# Shaping a nanobody against a YdeI/OmpD-associated protein

A phenylalanine sits on a helix of our target, a YdeI/OmpD-associated family protein from Flavobacterium, offering an aromatic ring amid many charged side chains. Our binder is a nanobody. All structures and outcomes here are computed predictions, and none comes from an assay.

Target: MIHLAPDESTYGMPISEEFQEVLASDPEGSDWFHQLTPGKQRSLLHVINKIKSSQLKIQRSFVILEHLKRQQGKLDYQILNQDIKAFNEKMSL

Starting nanobody: QVQLQESGGGLVQPGGSLRLSCAASGRSSSSLSEGWFRQAPGKGREFVASIEIIRGPTDYTDSVKGRFTISRDNAKNTMYLQMNNLKPEDTATYYCARSLRLGLTRDPEKYDHWGQGTQVTVSS

Predicted complex (target, then binder):
């Protein structure tokens, strides 16, 4: 399997391999993400790119796309932060 | 809220094949892993197969390796279990299950949602 370098041109910043994989697995979530404005896309990419752990990048990507689906494409950082906290608490049980 | 529905079970002769499907009803809450379990009368639930949805590693109980294949169609949000070379000991109710956890597990207590089950009977 050829490992591709992160693509910086589509979004104006890198997209992690983990987020690309999550997008590929979730066409509905991908459609919502790609309907966001470029600025909102980049802010979400930044949230994921700051994470060091590959496993955590996948989990955060999942939570972001579930948020977009629940919110019908409306990115709301207050609710997203609540979604992240709820997911993390569920995983610690 | 999430409801899982298995389909594709039935009666088949030894050596035959069946393909089980597991579809989520309603607004799908995505999962990070999914699995198949089975239960014969008078026995506990037994792990059959699991898959990580994102990267696709799979796990199988030894008795089904080489005969069963777990897979997913992401566009349909549907998981499958292709069951080949079926044997009488494969007779059971088959359940699909979803986990919000990343990682493969054989422990049914780590799965968050369960289907209603579909009967597979292998008899001559």
């Amino acid at each position: 399997m050829i490992h591709l370098a992160p693509d910086e041109s589509t979004y104006g910043m890198p997209i992690s391999e983990e987020f690309q994989e999550v997008l590929a697995s979730d066409p509905e979530g991908s459609d919502w993400f790609h309907q966001l404005t470029p600025g909102k896309q980049r802010s979400l990419l930044h949230v994921i790119n700051k994470i060091k752990s590959s496993q955590l990048k996948i989990q955060r990507s999942f939570v972001i796309l579930e948020h977009l689906k629940r919110q019908q494409g409306k990115l709301d950082y207050q609710i997203l932060n609540q979604d992240i906290k709820a997911f993390n608490e569920k995983m610690s049980l | 809220q999430v409801q899982l529905q298995e389909s594709g079970g039935g009666l088949v002769q030894p050596g035959g094949s069946l393909r089980l499907s597991c579809a989520a009803s309603g607004r799908s809450s995505s999962s990070l892993s999914e699995g198949w379990f089975r239960q014969a009368p008078g026995k506990g639930r037994e792990f059959v197969a699991s898959i990580e949805i994102i990267r696709g590693p799979t796990d199988y109980t030894d008795s089904v390796k080489g005969r069963f294949t777990i897979s997913r169609d992401n566009a349909k949000n549907t998981m499958y279990l292709q069951m080949n070379n079926l044997k009488p000991e494969d007779t059971a109710t088959y359940y699909c299950a979803r986990s919000l956890r990343l990682g493969l597990t054989r422990d049914p207590e780590k799965y968050d949602h369960w289907g209603q089950g579909t009967q597979v009977t292998v008899s001559s």

Numbering runs sequentially along each chain, without an antibody scheme. That phenylalanine, target F62, initially meets binder S30 and L32 from the CDR1 loop and L100 from CDR3, while CDR2 lies against target E21, V22 and I58. Each step makes substitutions in the baseline, the best nanobody so far.

## Step 1: D112Y

D112 in CDR3 only grazes target K90. How would you characterise the predicted effect of D112Y?

Result: Greatly impaired binding is predicted, so the baseline stays. The variant cannot be placed reliably on the target. Losing a negative charge near the lysine may matter even without close contact.

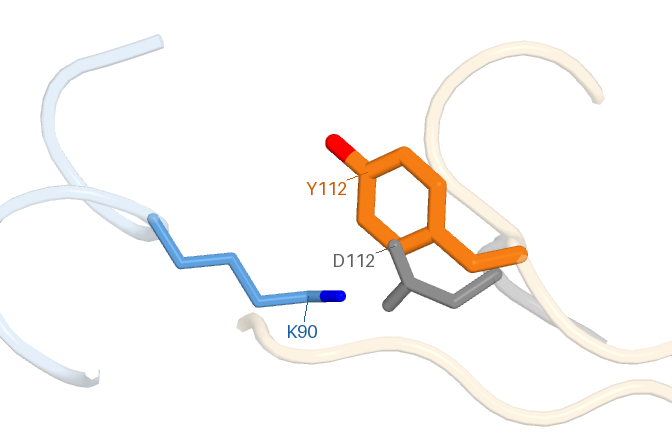
D112Y beside target K90, with the old side chain gray, the new one orange and the target residue blue. In every panel, a dashed line is a polar contact in that particular model; some don't hold up in repeat predictions, and the text doesn't count them.

## Step 2: S31K and L32Y

In CDR1, S31 brushes target F62 and L32 rests against it. Would S31K with L32Y disrupt binding?

Result: Yes, modelled binding is severely disrupted, and both are dropped. No dependable complex emerges. Added charge or bulk may be unwelcome beside the ring.

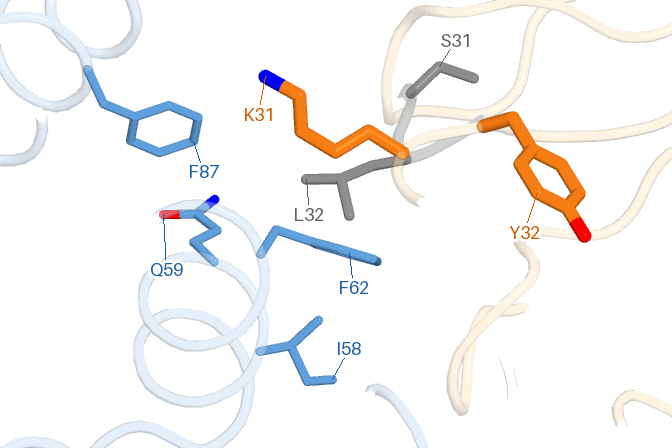
S31K and L32Y with target I58, Q59, F62 and F87.

## Step 3: S29P and I53V

S29 in CDR1 skims target E66, and I53 in CDR2 skims target S25. Is S29P with I53V an upgrade or a downgrade?

Result: A predicted upgrade, and the new baseline. P29 settles against target S25, while V53 has no lasting contact. Binder S28 gains hydrogen bonds to target D26 and the E28 backbone, as binder S30 loosens from F62 and E66. Proline's constrained backbone may reshape the loop, though either substitution could be responsible.

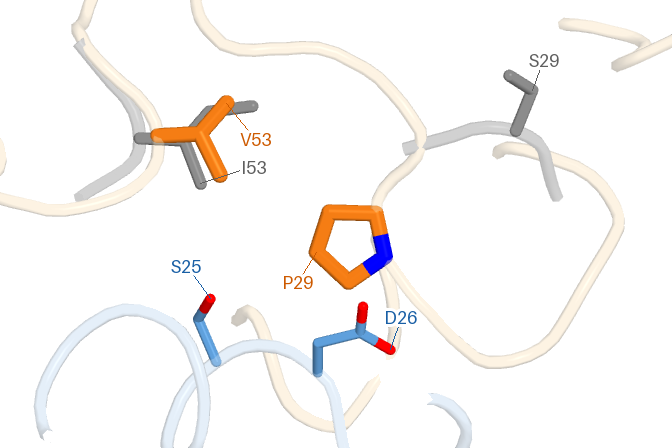
S29P and I53V with target S25 and D26.

## Step 4: S28N and R55Y

S28 hydrogen-bonds to target D26 and E28. R55 in CDR2 forms salt bridges with target E18 and E21, lies against I58 and hydrogen-bonds to S54. Could S28N with R55Y boost affinity?

Result: No, predicted affinity falls sharply, and neither is kept. The variant's placement is uncertain. Tyrosine cannot replace arginine's salt bridges, a plausible cost, though S28N may contribute.

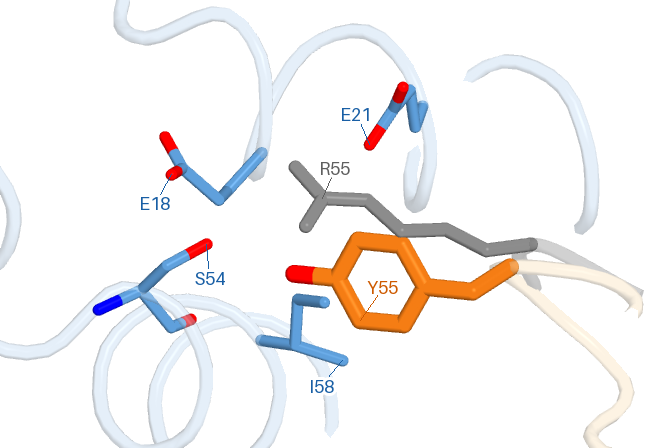
R55Y with target E18, E21, S54 and I58.

## Step 5: S31K

S31 still makes glancing contact with target F62. What binding outcome would you expect from S31K alone?

Result: Badly impaired binding is predicted, and the baseline stands. No reliable complex forms. Lysine is thus harmful without L32Y, perhaps because a long, charged chain fits poorly beside the ring.

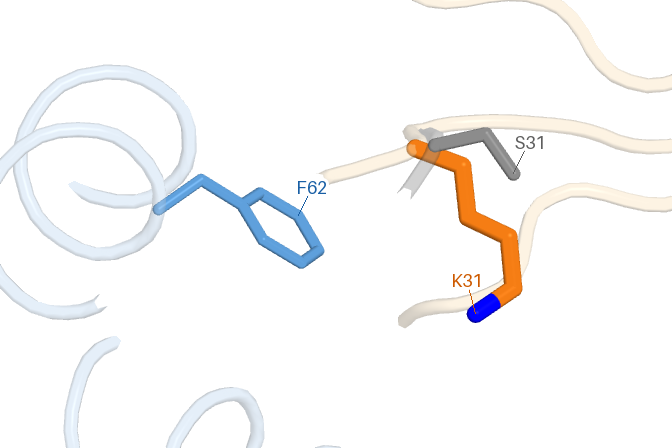
S31K beside target F62.

## Step 6: I54V

I54 in CDR2 sits against target E21 and V22. Would I54V disrupt binding?

Result: No, it enhances predicted binding and joins the baseline. V54 keeps both partners, and the backbone of binder P29 gains a hydrogen bond to target K69. Valine, one carbon smaller, may let the nanobody seat more comfortably, although its own contacts do not explain the gain.

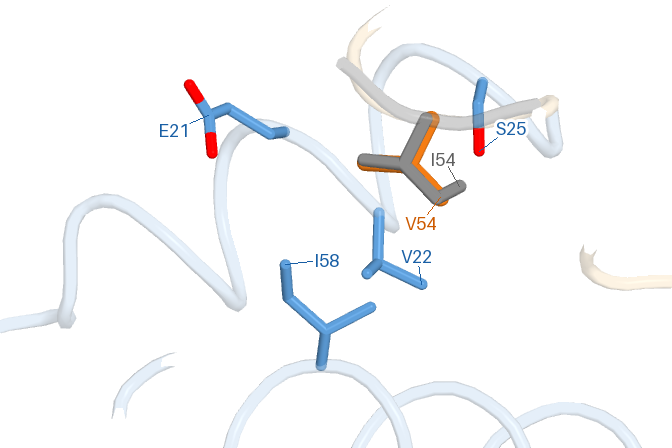
I54V with target E21, V22, S25 and I58.

## Step 7: S28F and S30I

In CDR1, S28 hydrogen-bonds to target D26 and E28, while S30 scarcely reaches target F62 and E66. Is S28F with S30I an upgrade or a downgrade?

Result: A steep predicted downgrade, so both serines stay. No convincing arrangement is found. Replacing small hydroxyl-bearing residues with hydrophobic bulk probably suits this acidic edge poorly.

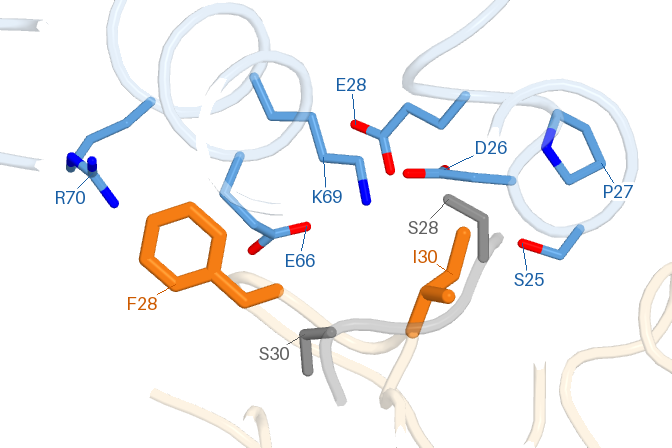
S28F and S30I with target residues including D26, E28, E66 and K69.

## Step 8: P29M and L32F

P29 leans on target S25, its backbone hydrogen-bonded to K69. L32 nestles against target Q59 and F62. Could P29M with L32F boost affinity?

Result: No, computed binding is much weaker, and the baseline holds. F32 additionally reaches target I58 and F87, but M29 only brushes target E66 and K69, and binder S28 loses its hydrogen bonds. The loop may be displaced, so broader contact need not mean a better fit.

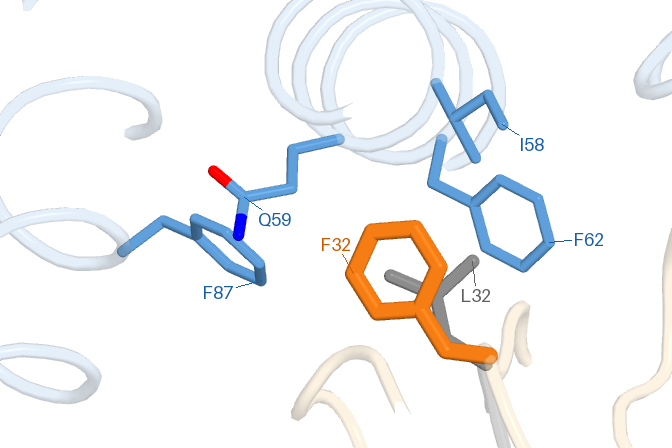
L32F with target I58, Q59, F62 and F87.

## Step 9: V54N and R55Y

V54 covers target E21 and V22, while R55 pairs with target E18 and E21. How would you characterise binding after V54N with R55Y?

Result: Severely impaired in the prediction, so neither carries forward. The variant has no trustworthy placement. CDR2 gives up both a hydrophobic side chain and a complementary charge, and either loss could matter.

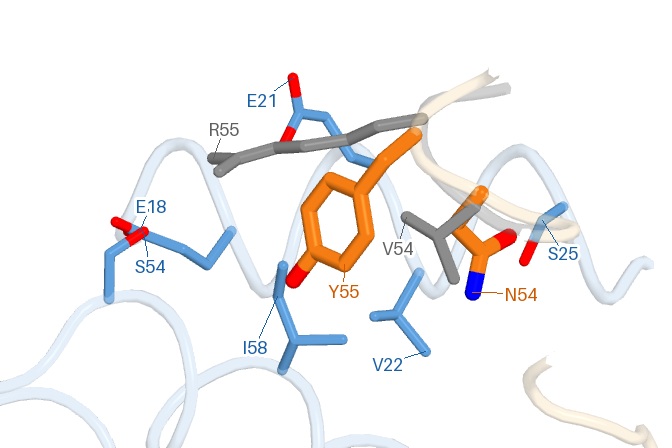
V54N and R55Y with target residues including E18, E21, V22 and I58.

## Step 10: P29F and L100V

P29 contacts target S25 and K69, and L100 in CDR3 lies against target F62 and K90. Would P29F with L100V disrupt binding?

Result: No, predicted binding improves, making this the baseline. V100 adds target F87 to its partners, while F29 merely grazes target E66 and K69. Binder S30 returns to F62, and S28 trades its earlier bonds for a new one to target E28. Compact valine may fit the aromatic patch better, but its effect is not isolated.

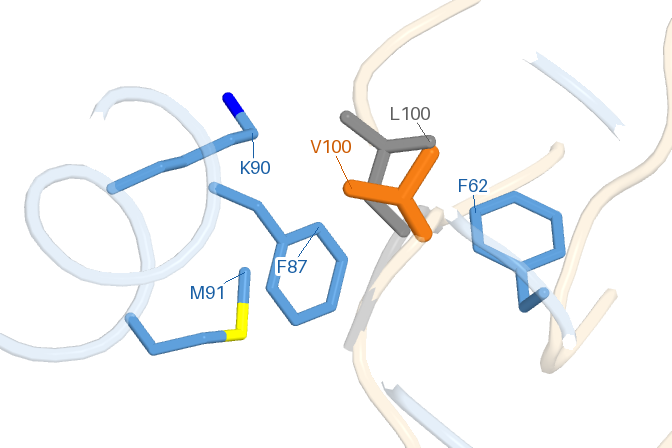
L100V with target F62, F87, K90 and M91.

## Step 11: F29W and L102R

F29 lightly touches target E66 and K69, while L102 in CDR3 rests on target Q55, I58 and Q59. Is F29W with L102R an upgrade or a downgrade?

Result: A large predicted downgrade, and both are discarded. W29 stays peripheral, but R102 forms a salt bridge with target E21 and the nanobody shifts, costing binder V54 and R55 packing contacts. The new arginine may compete with R55 for the same glutamate.

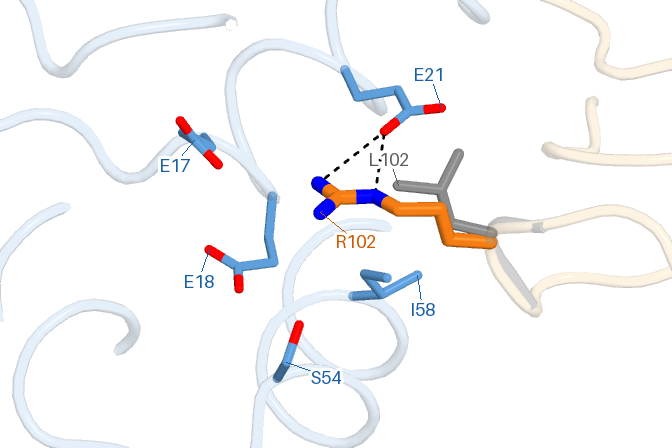
L102R with target E17, E18, E21, S54 and I58.

## Step 12: S31T

S31 sits at the fringe of target F62. Could S31T boost affinity?

Result: No, predicted affinity drops, though less drastically than with lysine, and serine stays. T31 makes the same faint contact, so the contacts offer no explanation. Threonine keeps a hydroxyl, but its branching may strain the loop.

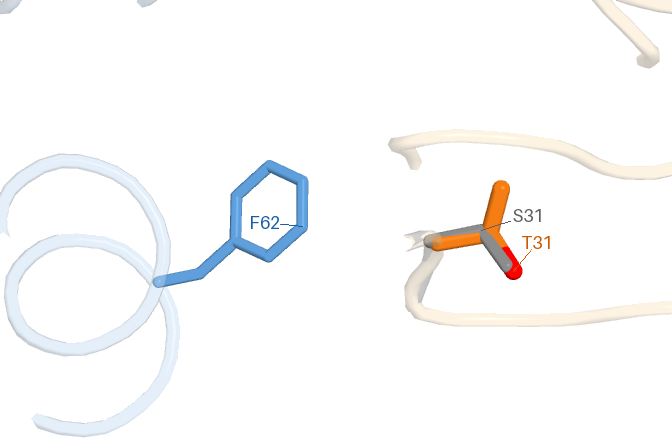
S31T beside target F62.

## Step 13: F29D and S31G

F29 skims target E66 and K69, and S31 skims target F62. What binding outcome would you expect from F29D with S31G?

Result: Greatly impaired binding is computed, leaving the baseline unchanged. No clear binding arrangement emerges. Aspartate may be repelled by target E66, and glycine may make CDR1 too flexible.

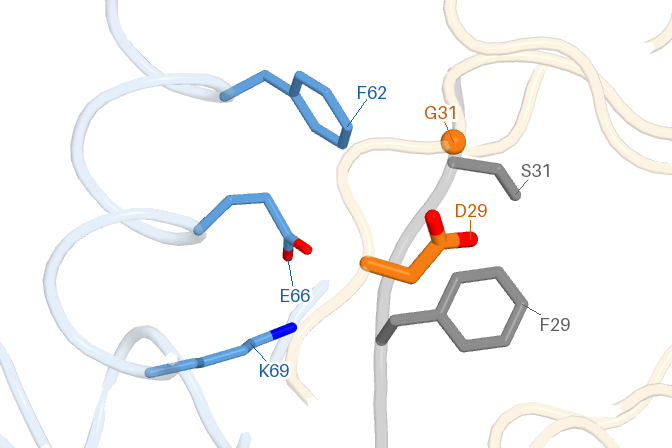
F29D and S31G with target F62, E66 and K69.

## Step 14: V54H and R55N

V54 meets target E21 and V22. R55 now lies along target E21 and I58, with a salt bridge to E21. Would V54H with R55N disrupt binding?

Result: Yes, predicted binding suffers heavily, and neither is retained. The variant cannot be positioned with confidence. Histidine may crowd the valine's place, while asparagine lacks arginine's reach and charge.

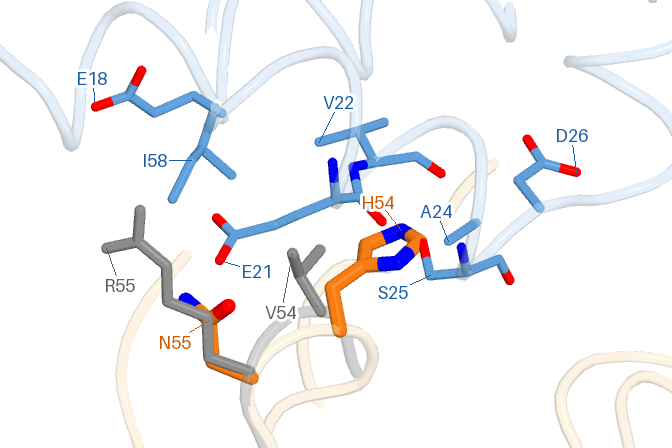
V54H and R55N with target residues including E18, E21, V22 and I58.

## Step 15: R27I and S30K

In CDR1, R27 just reaches target K69 and R70. S30 rests on target F62, its backbone hydrogen-bonded to E66. Is R27I with S30K an upgrade or a downgrade?

Result: A major predicted downgrade, so the baseline remains. No dependable complex is found. Lysine may be too large for serine's spot despite the nearby glutamate, though R27I could also be responsible.

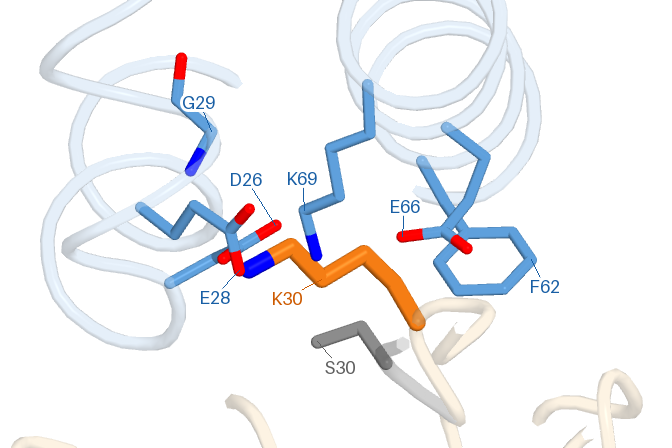
S30K with target residues including D26, E28, F62 and E66.

## Step 16: S31N and L102I

S31 brushes target F62, and L102 fits against target Q55, I58 and Q59. Could S31N with L102I boost affinity?

Result: No, expected affinity is far lower, and both are dropped. The variant's placement is unresolved. The single substitutions at position 31 make asparagine a suspect, but isoleucine's different branching could also spoil the fit.

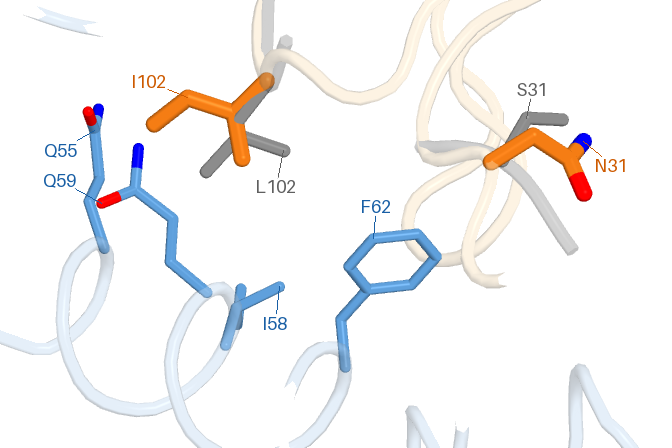
S31N and L102I with target Q55, I58, Q59 and F62.

## Step 17: L32M and V100W

L32 contacts target Q59 and F62, while V100 contacts target F62, F87 and K90. How would you characterise binding after L32M with V100W?

Result: Strongly impaired in the model, so the baseline holds. M32 adds target F87, while W100 keeps both rings but loses target K90. These modest changes hardly explain so large a decline, though tryptophan may overfill the space.

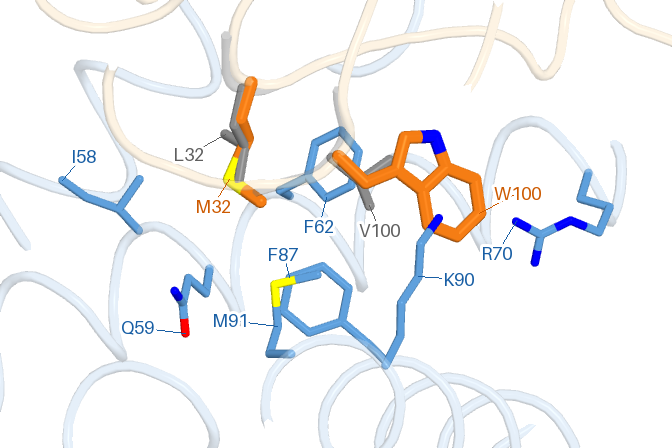
L32M and V100W with target residues including Q59, F62, F87 and K90.

## Step 18: S28G and R55G

S28 hydrogen-bonds to target E28, and R55 engages target E21 and I58. Would S28G with R55G disrupt binding?

Result: Yes, predicted binding is badly disrupted, and neither is kept. G28 still bonds to target E28 through its own backbone, but G55 holds nothing steadily. Binder S30 and L102 also lose their packing against target F62 and Q59, respectively. Removing arginine's side chain seems the likelier cause.

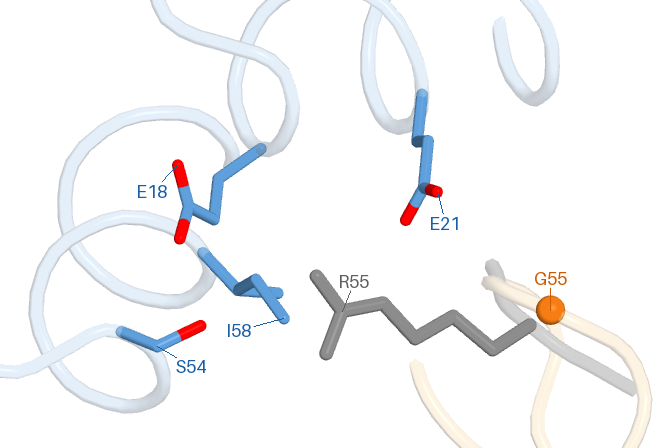
R55G with target E18, E21, S54 and I58.

## Step 19: R55T and R101F

R55 pairs with target E21 and lies against I58. R101 in CDR3 hydrogen-bonds to the backbone of target K90 and rests on M91. Is R55T with R101F an upgrade or a downgrade?

Result: A steep predicted downgrade, and both arginines stay. T55 hardly reaches target E21 and I58, and F101 only grazes target M91. Neither replacement seems able to combine reach with polar bonding as arginine does.

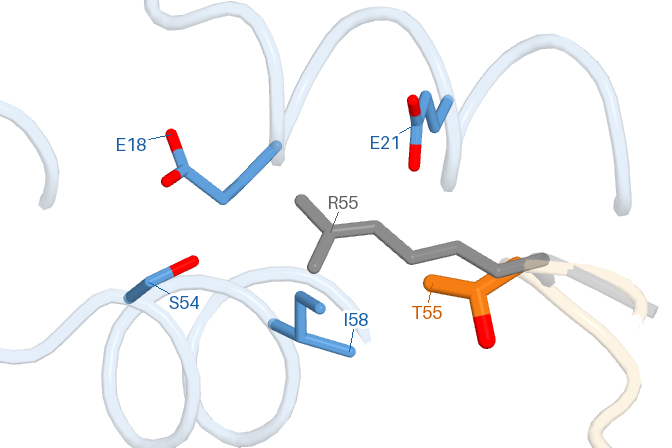
R55T with target E18, E21, S54 and I58.

## The final design

The best design is the baseline from step 10, predicted to bind far better than the start. Its net substitutions are S29F, I53V, I54V and L100V.

Final nanobody: QVQLQESGGGLVQPGGSLRLSCAASGRSFSSLSEGWFRQAPGKGREFVASIEVVRGPTDYTDSVKGRFTISRDNAKNTMYLQMNNLKPEDTATYYCARSVRLGLTRDPEKYDHWGQGTQVTVSS

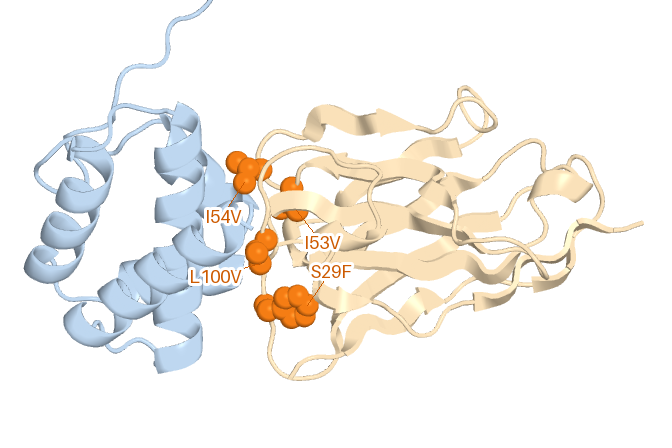
The final complex, with the target pale blue, the binder pale orange and side chains that differ from the start as orange spheres.

## What this target wants from a binder

The predictions favor modestly sized aliphatic side chains at the centre of the site: binder L32 and V100 around target F62, L102 against target Q55, I58 and Q59, and V54 against target E21 and V22. Of the retained substitutions, only I54V shows its benefit alone.

Around that centre, they favor complementary charges and hydrogen bonds. In the confidently modelled final interface, binder R55 forms a salt bridge with target E21, binder D112 forms another with target K90, and binder R101 holds the K90 backbone. Framework residue N74 rests on target S25. In CDR1, serine is favored at 28, 30 and 31, while position 29 accommodates proline or phenylalanine.

The predictions argue against enlarging S31 or replacing D112 with tyrosine, however faint those residues' contacts first appear. They also disfavor every variant that removes R55, puts an aromatic ring at 32 or 100, or places arginine at 102, although each of those warnings rests on paired substitutions.